Side-chain replacements in an antibody Fv against an archaeal MoaD/ThiS family protein

The target, a MoaD/ThiS family protein from Archaea: MPATSESEIRVTGFVRCMKIEVRSGDETYYVDSDKPISVGSVLDNLGIAHSTVLAVIGDTIIPHTSIISDDVSIELVIVSSGG

The starting Fv, with heavy (HC) and light (LC) chains each numbered sequentially: VH: EVKLHQSGAELVNPGASVKISCKAPGYDFILSRMEWVKQRPGHGLEWIGEINPRNGETNYNEKFKDKATFTADTSSNTAYMQLSSLTSDDSAVYYCAKIRLGYWGQGTTVTVSS VL: DIELTQSPSSMYASLGERVTITCKASQDIGEQLNWFQQKPGKSPKTLIYHADELLDGVPSRFSGSGSGQDYSLIISSLEFEDMGIYYCLQLYDEPLTFGGGTKLELK

Every structure and binding effect here is a computed estimate, not an experimental measurement.

1. Q: What happens when LC Asp28, in CDR-L1, changes to Gly? A: Predicted binding is about the same, and the starting design remains the current lead. Neither residue keeps contact with the target, so removing the charged side chain appears to cost little.

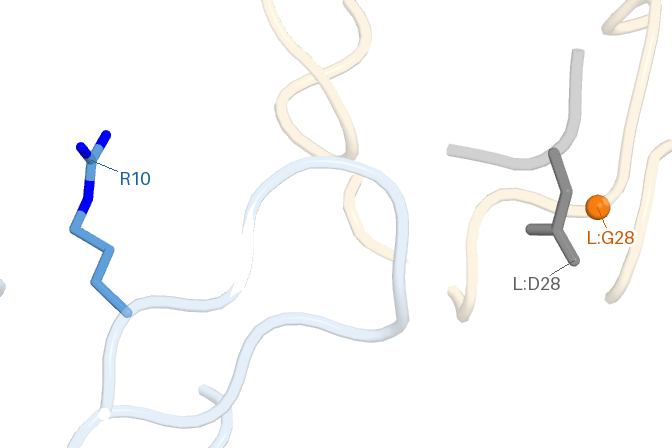
LC Asp28 to Gly near target Arg10, with the old side chain gray, the new one orange and target residues blue. In every panel, a dashed line is a polar contact in that particular model; the text goes by what most predictions agree on, which may be fewer bonds.

2. Q: How does LC Leu91 to Phe, in CDR-L3, fare? A: It is a poorer predicted binder and is dropped. Leu91 only grazes target Arg16, and with Phe the complex cannot be modelled reliably. The ring may disturb the loop's own packing, but the contacts do not show a cause.

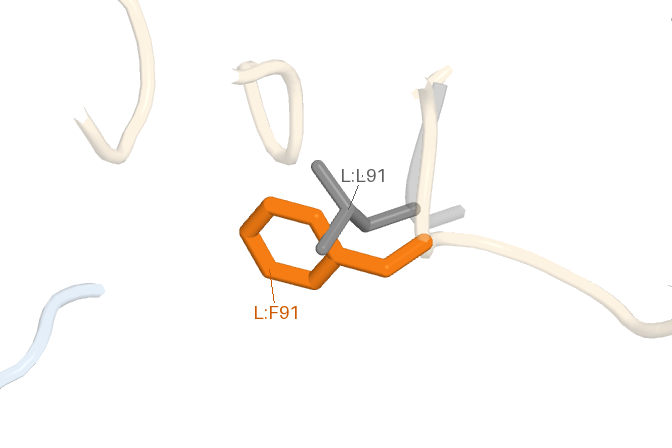
LC Leu91 to Phe, with no target residue close enough to draw.

3. Q: What about HC Leu101 to Ile, in CDR-H3? A: Predicted stability hardly moves, so Leu stays. Leu rests against target Ile67 and Ser69, while Ile keeps Ile67 and trades Ser69 for Pro36. Either aliphatic shape seems to suit this largely nonpolar surface.

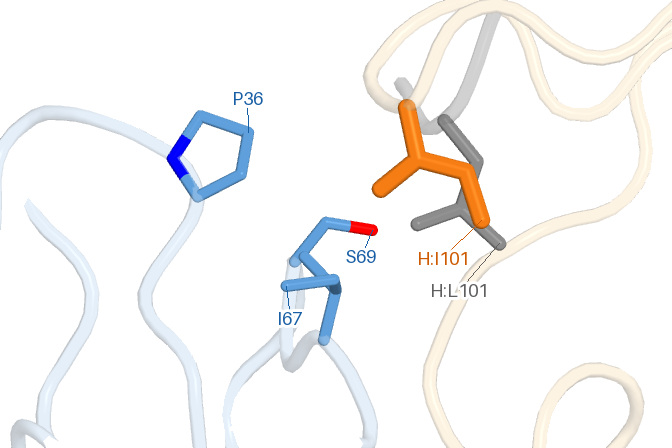
HC Leu101 to Ile beside target Pro36, Ile67 and Ser69.

4. Q: Does LC Asp28 to Gln make a difference? A: The prediction is essentially unchanged, and the replacement is not kept. The longer, neutral side chain finds no lasting partner on the target, just as Asp finds none.

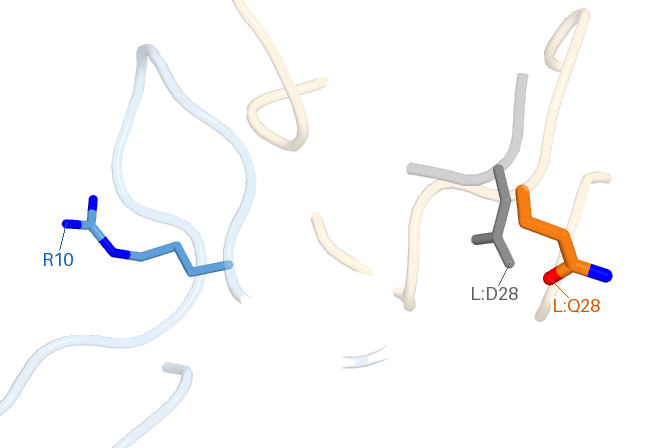
LC Asp28 to Gln near target Arg10.

5. Q: What follows from HC Leu31 to Asn, in CDR-H1? A: This is predicted to destabilize the complex, so Leu stays. Leu31 forms a backbone-to-backbone hydrogen bond with target Ser69, whereas the Asn variant has no dependable binding geometry. Asn has the same backbone groups, so the likelier problem is a polar side chain near the target's isoleucines.

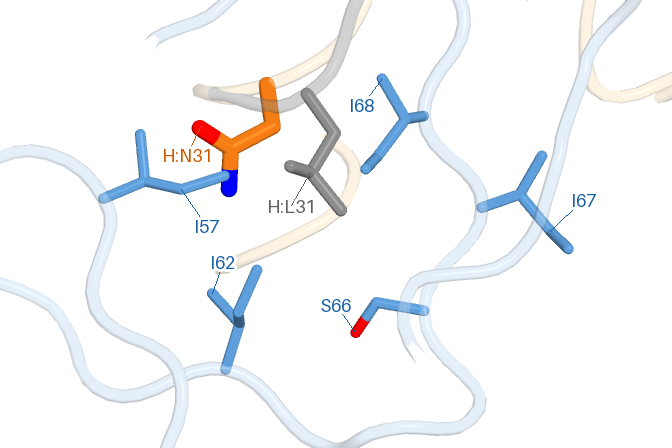
HC Leu31 to Asn with target Ile57, Ile62, Ile67 and Ile68.

6. Q: What if LC Asp28 to Asn is paired with LC Asp93 to Asn? A: The pair is neutral for predicted binding, and neither is kept. Position 28 stays out of contact, and position 93, in CDR-L3, loses a faint touch on target Arg16. Neither negative charge appears essential.

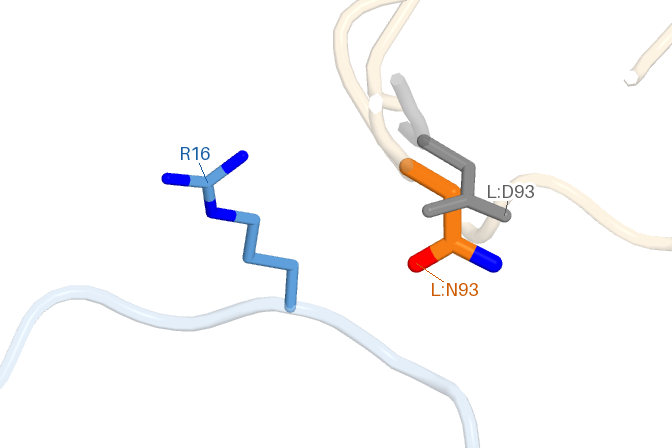
LC Asp93 to Asn beside target Arg16.

7. Q: How does the complex respond to HC Arg33 to Tyr, in CDR-H1? A: It is predicted to be about as stable, and Arg is retained. Arg lies against target Asp70 and forms a salt bridge with it. Tyr gives up that bridge but contacts both Asp70 and target Arg10, and its backbone hydrogen-bonds to Asp70. These gains may offset the lost charge pair.

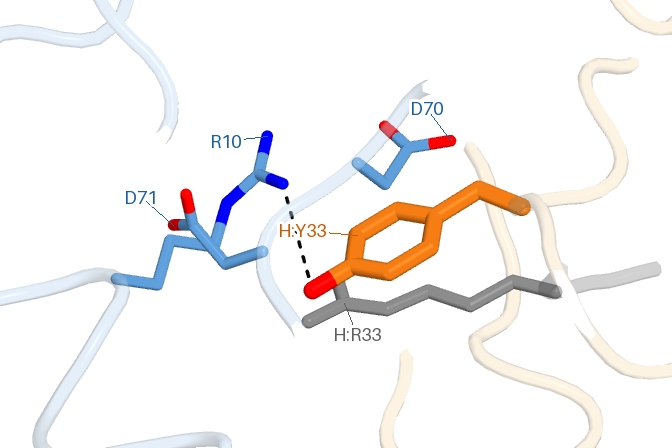
HC Arg33 to Tyr with target Arg10, Asp70 and Asp71.

8. Q: What comes of HC Leu31 to Tyr together with LC Leu91 to Ile? A: The result is a poorer predicted binder, and both are discarded. The leucines offer a backbone hydrogen bond to target Ser69 and a light touch on target Arg16, respectively, and the variant's placement is uncertain. Tyr might crowd the interface or Ile might strain its loop, but this step cannot separate them.

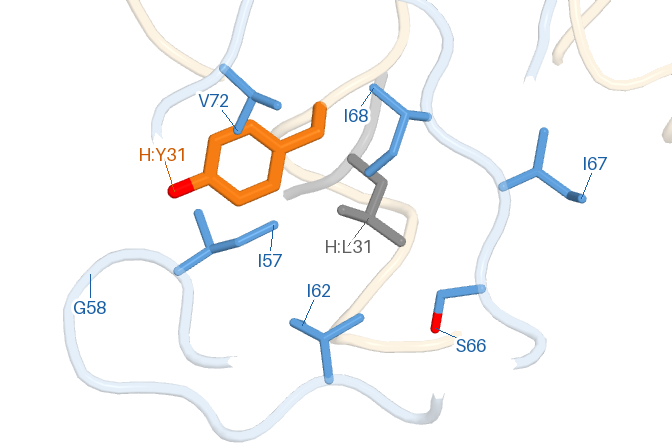
HC Leu31 to Tyr with target Ile57, Ile62, Ile67, Ile68 and Val72.

9. Q: And HC Arg33 to Trp? A: The replacement is predicted to destabilize the complex and is set aside. Trp cannot supply the salt bridge to target Asp70, and no trustworthy arrangement emerges. Since Tyr is tolerated, lost charge is not the whole explanation; the larger indole may fit too badly to compensate.

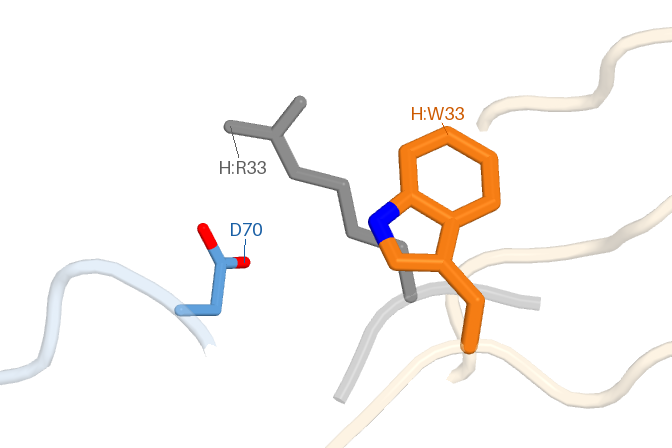
HC Arg33 to Trp beside target Asp70.

10. Q: What is the effect of LC Asp28 to Trp with LC Tyr92 to Arg? A: Predicted binding stays level, and the current lead stands. Tyr92, in CDR-L3, sits against target Phe14 and Val15, with its backbone hydrogen-bonded to Arg16. Arg92 only skims target Thr12, Gly13 and Phe14. Meanwhile, Trp28 brushes target Val15 and HC Leu31 gains contact with target Ile68, so gains and losses may cancel.

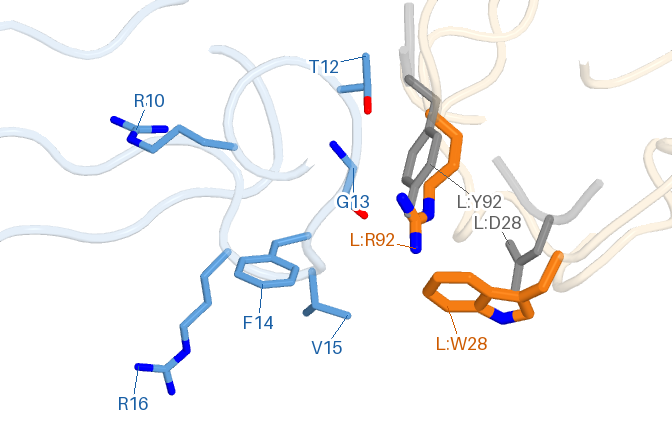
LC Tyr92 to Arg and LC Asp28 to Trp along target Thr12 to Arg16.

11. Q: How does HC Leu101 to Tyr turn out? A: It gives a poorer predicted binder, so Leu remains. Leu fits against target Ile67 and Ser69, but Tyr leaves the docking unresolved. Given that Ile is tolerated, the site probably lacks room for a long aromatic side chain.

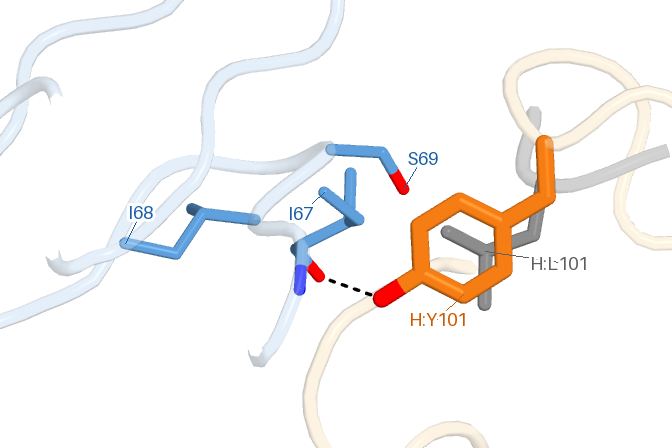
HC Leu101 to Tyr with target Ile67, Ile68 and Ser69.

12. Q: What does LC Tyr92 to Trp do? A: It is predicted to stabilize the complex, and this design becomes the current lead. Trp lies against target Arg16, replacing Tyr's contacts with Phe14 and Val15 and its backbone hydrogen bond to Arg16. HC Leu31 also gains target Ile68. A broad indole can pair well with arginine, which may explain the gain; the Ile68 contact also appears in step 10 without a net benefit.

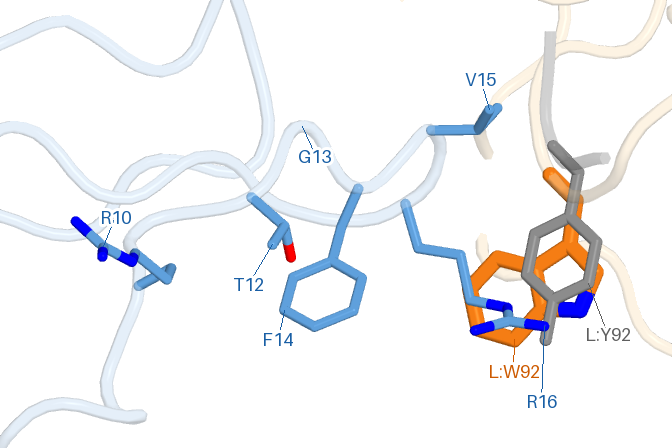
LC Tyr92 to Trp with target Phe14, Val15 and Arg16.

13. Q: Does LC Glu94 to Gln, in CDR-L3, matter? A: Predicted binding is much the same, and Glu stays. Neither side chain holds a target contact at this stage. HC Leu31 loses its contact with target Ile68, at no evident cost.

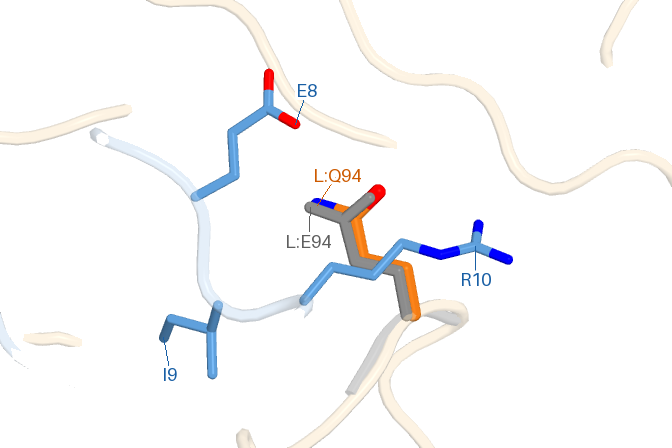
LC Glu94 to Gln near target Glu8, Ile9 and Arg10, with the old binder laid onto the new pose.

14. Q: What results from HC Asp28 to Ser with HC Leu31 to Phe, both in CDR-H1? A: This is a much poorer predicted binder, and the pair is rejected. Asp28 has no steady partner, while Leu31 touches target Ile68 and bonds to the Ser69 backbone. The variant yields no reliable complex. An oversized ring at 31 would fit with step 8, though neither step tests the ring alone.

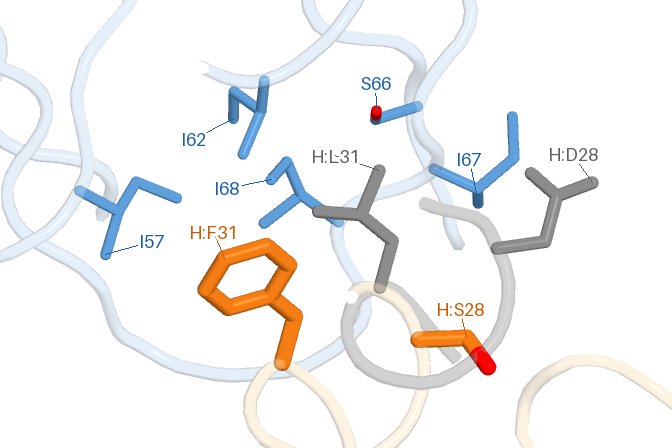
HC Leu31 to Phe and HC Asp28 to Ser, with target Ile57, Ile62, Ile67 and Ile68.

15. Q: Where does HC Leu31 to Ile, combined with HC Gly102 to Leu, take the design? A: It makes a much better predicted binder, and both replacements enter the current lead. Ile31 exchanges Leu's Ile68 contact and Ser69 hydrogen bond for packing against target Ile57 and Ile62. Leu102, in CDR-H3, reaches target Pro36, where Gly had no contact.

Nearby, HC Ile99 gains target Ile67, and HC Arg100 meets Pro36 and hydrogen-bonds to the Ser69 backbone. HC Tyr27, Arg54 and Leu101 lose target Thr60, Val72 and Ile67, respectively. Better burial of nonpolar surface is a plausible reason for the gain, but neither replacement can be credited alone.

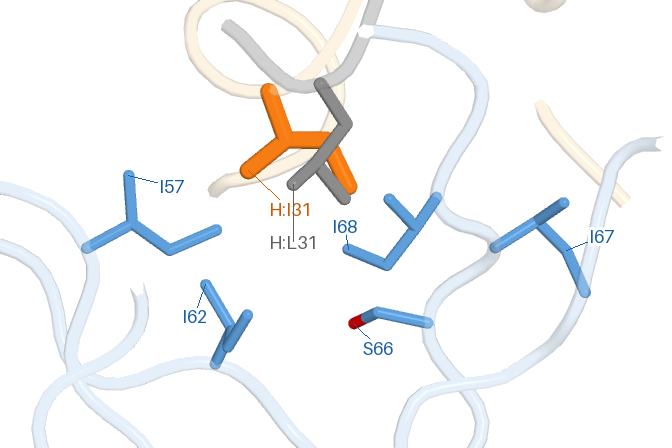
HC Leu31 to Ile with target Ile57, Ile62, Ile67 and Ile68.

16. Q: What about LC Tyr49 to Lys, in the framework? A: It is predicted to destabilize the complex severely, so Tyr stays. Tyr rests on target Pro36, and with Lys no convincing bound arrangement is found. Aromatic rings pack well against proline, whereas Lys lacks that flat face and may bring a positive charge near target Lys35.

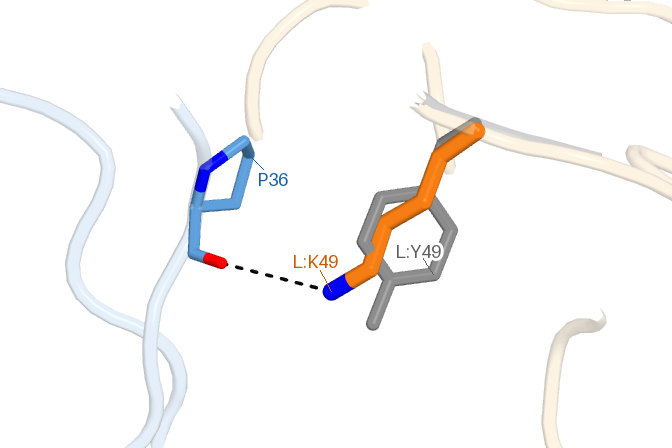
LC Tyr49 to Lys beside target Pro36.

17. Q: How does HC Ser32 to Asn, in CDR-H1, fare? A: It is a better predicted binder and becomes the current lead. Ser only grazes target Ser69. Asn hydrogen-bonds to Ser69 and to the backbones of target Ile67 and Ser69, while HC Ile31 adds contact with target Ile68. The longer amide, both donor and acceptor, probably reaches polar groups that Ser cannot.

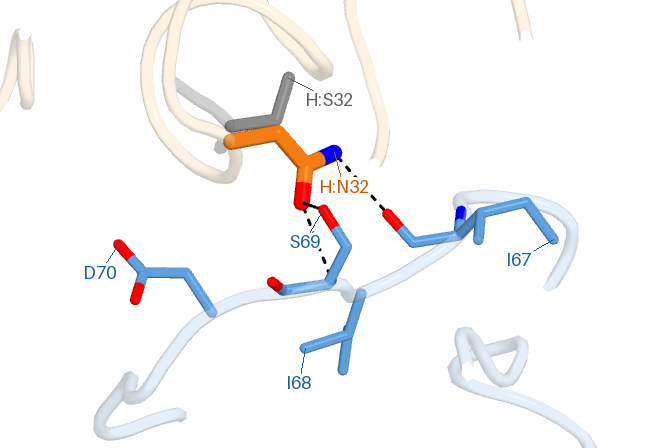
HC Ser32 to Asn with target Ile67, Ile68, Ser69 and Asp70.

The best design carries LC Trp92 and HC Ile31, Asn32 and Leu102, and is a much better predicted binder than the start, with a confidently modelled interface: VH: EVKLHQSGAELVNPGASVKISCKAPGYDFIINRMEWVKQRPGHGLEWIGEINPRNGETNYNEKFKDKATFTADTSSNTAYMQLSSLTSDDSAVYYCAKIRLLYWGQGTTVTVSS VL: DIELTQSPSSMYASLGERVTITCKASQDIGEQLNWFQQKPGKSPKTLIYHADELLDGVPSRFSGSGSGQDYSLIISSLEFEDMGIYYCLQLWDEPLTFGGGTKLELK

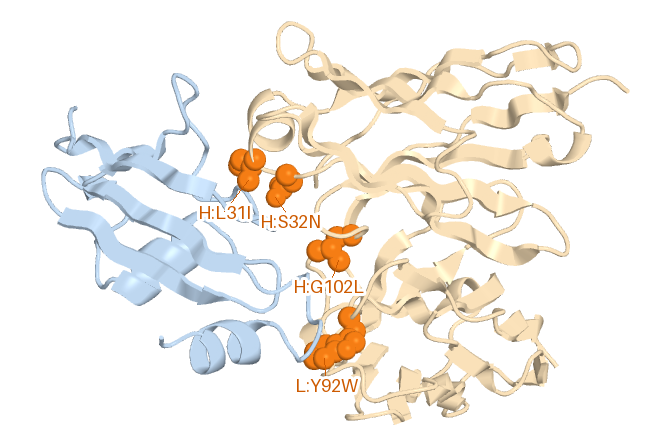
The whole final complex, with the target pale blue, the binder pale orange and side chains that differ from the start as orange spheres.

What does this target want from a binder? The predictions favor nonpolar packing on its loops, bordered by matched polar groups. HC Ile31 covers target Ile57, Ile62 and Ile68, beside HC Tyr27 on Ile62 and Pro63. Target Pro36 takes the ring of LC Tyr49 and aliphatic side chains at HC 99 and 102. An amide at HC 32 suits the backbone around target Ile67 and Ser69. Trp is favored at LC 92, where it ends up against target Phe14.

In the final model, target Asp70 pairs with HC Arg33 and Arg54, although Tyr is tolerated at 33. Target Arg16 forms salt bridges with HC Glu35, HC Glu50 and LC Glu94, and HC Arg100 bonds to its backbone. Target Asp34 and Lys35 are met by LC Gln32, His50 and Glu53. Most of these polar partners are never varied, so their individual worth is uncertain.

The predictions disfavor Asn at HC 31, Trp at HC 33, Tyr at HC 101, Phe at LC 91 and especially Lys at LC 49. Aromatic rings at HC 31 also look unfavorable, though they appear only in pairs of replacements. LC 28 seems to offer little to gain or lose.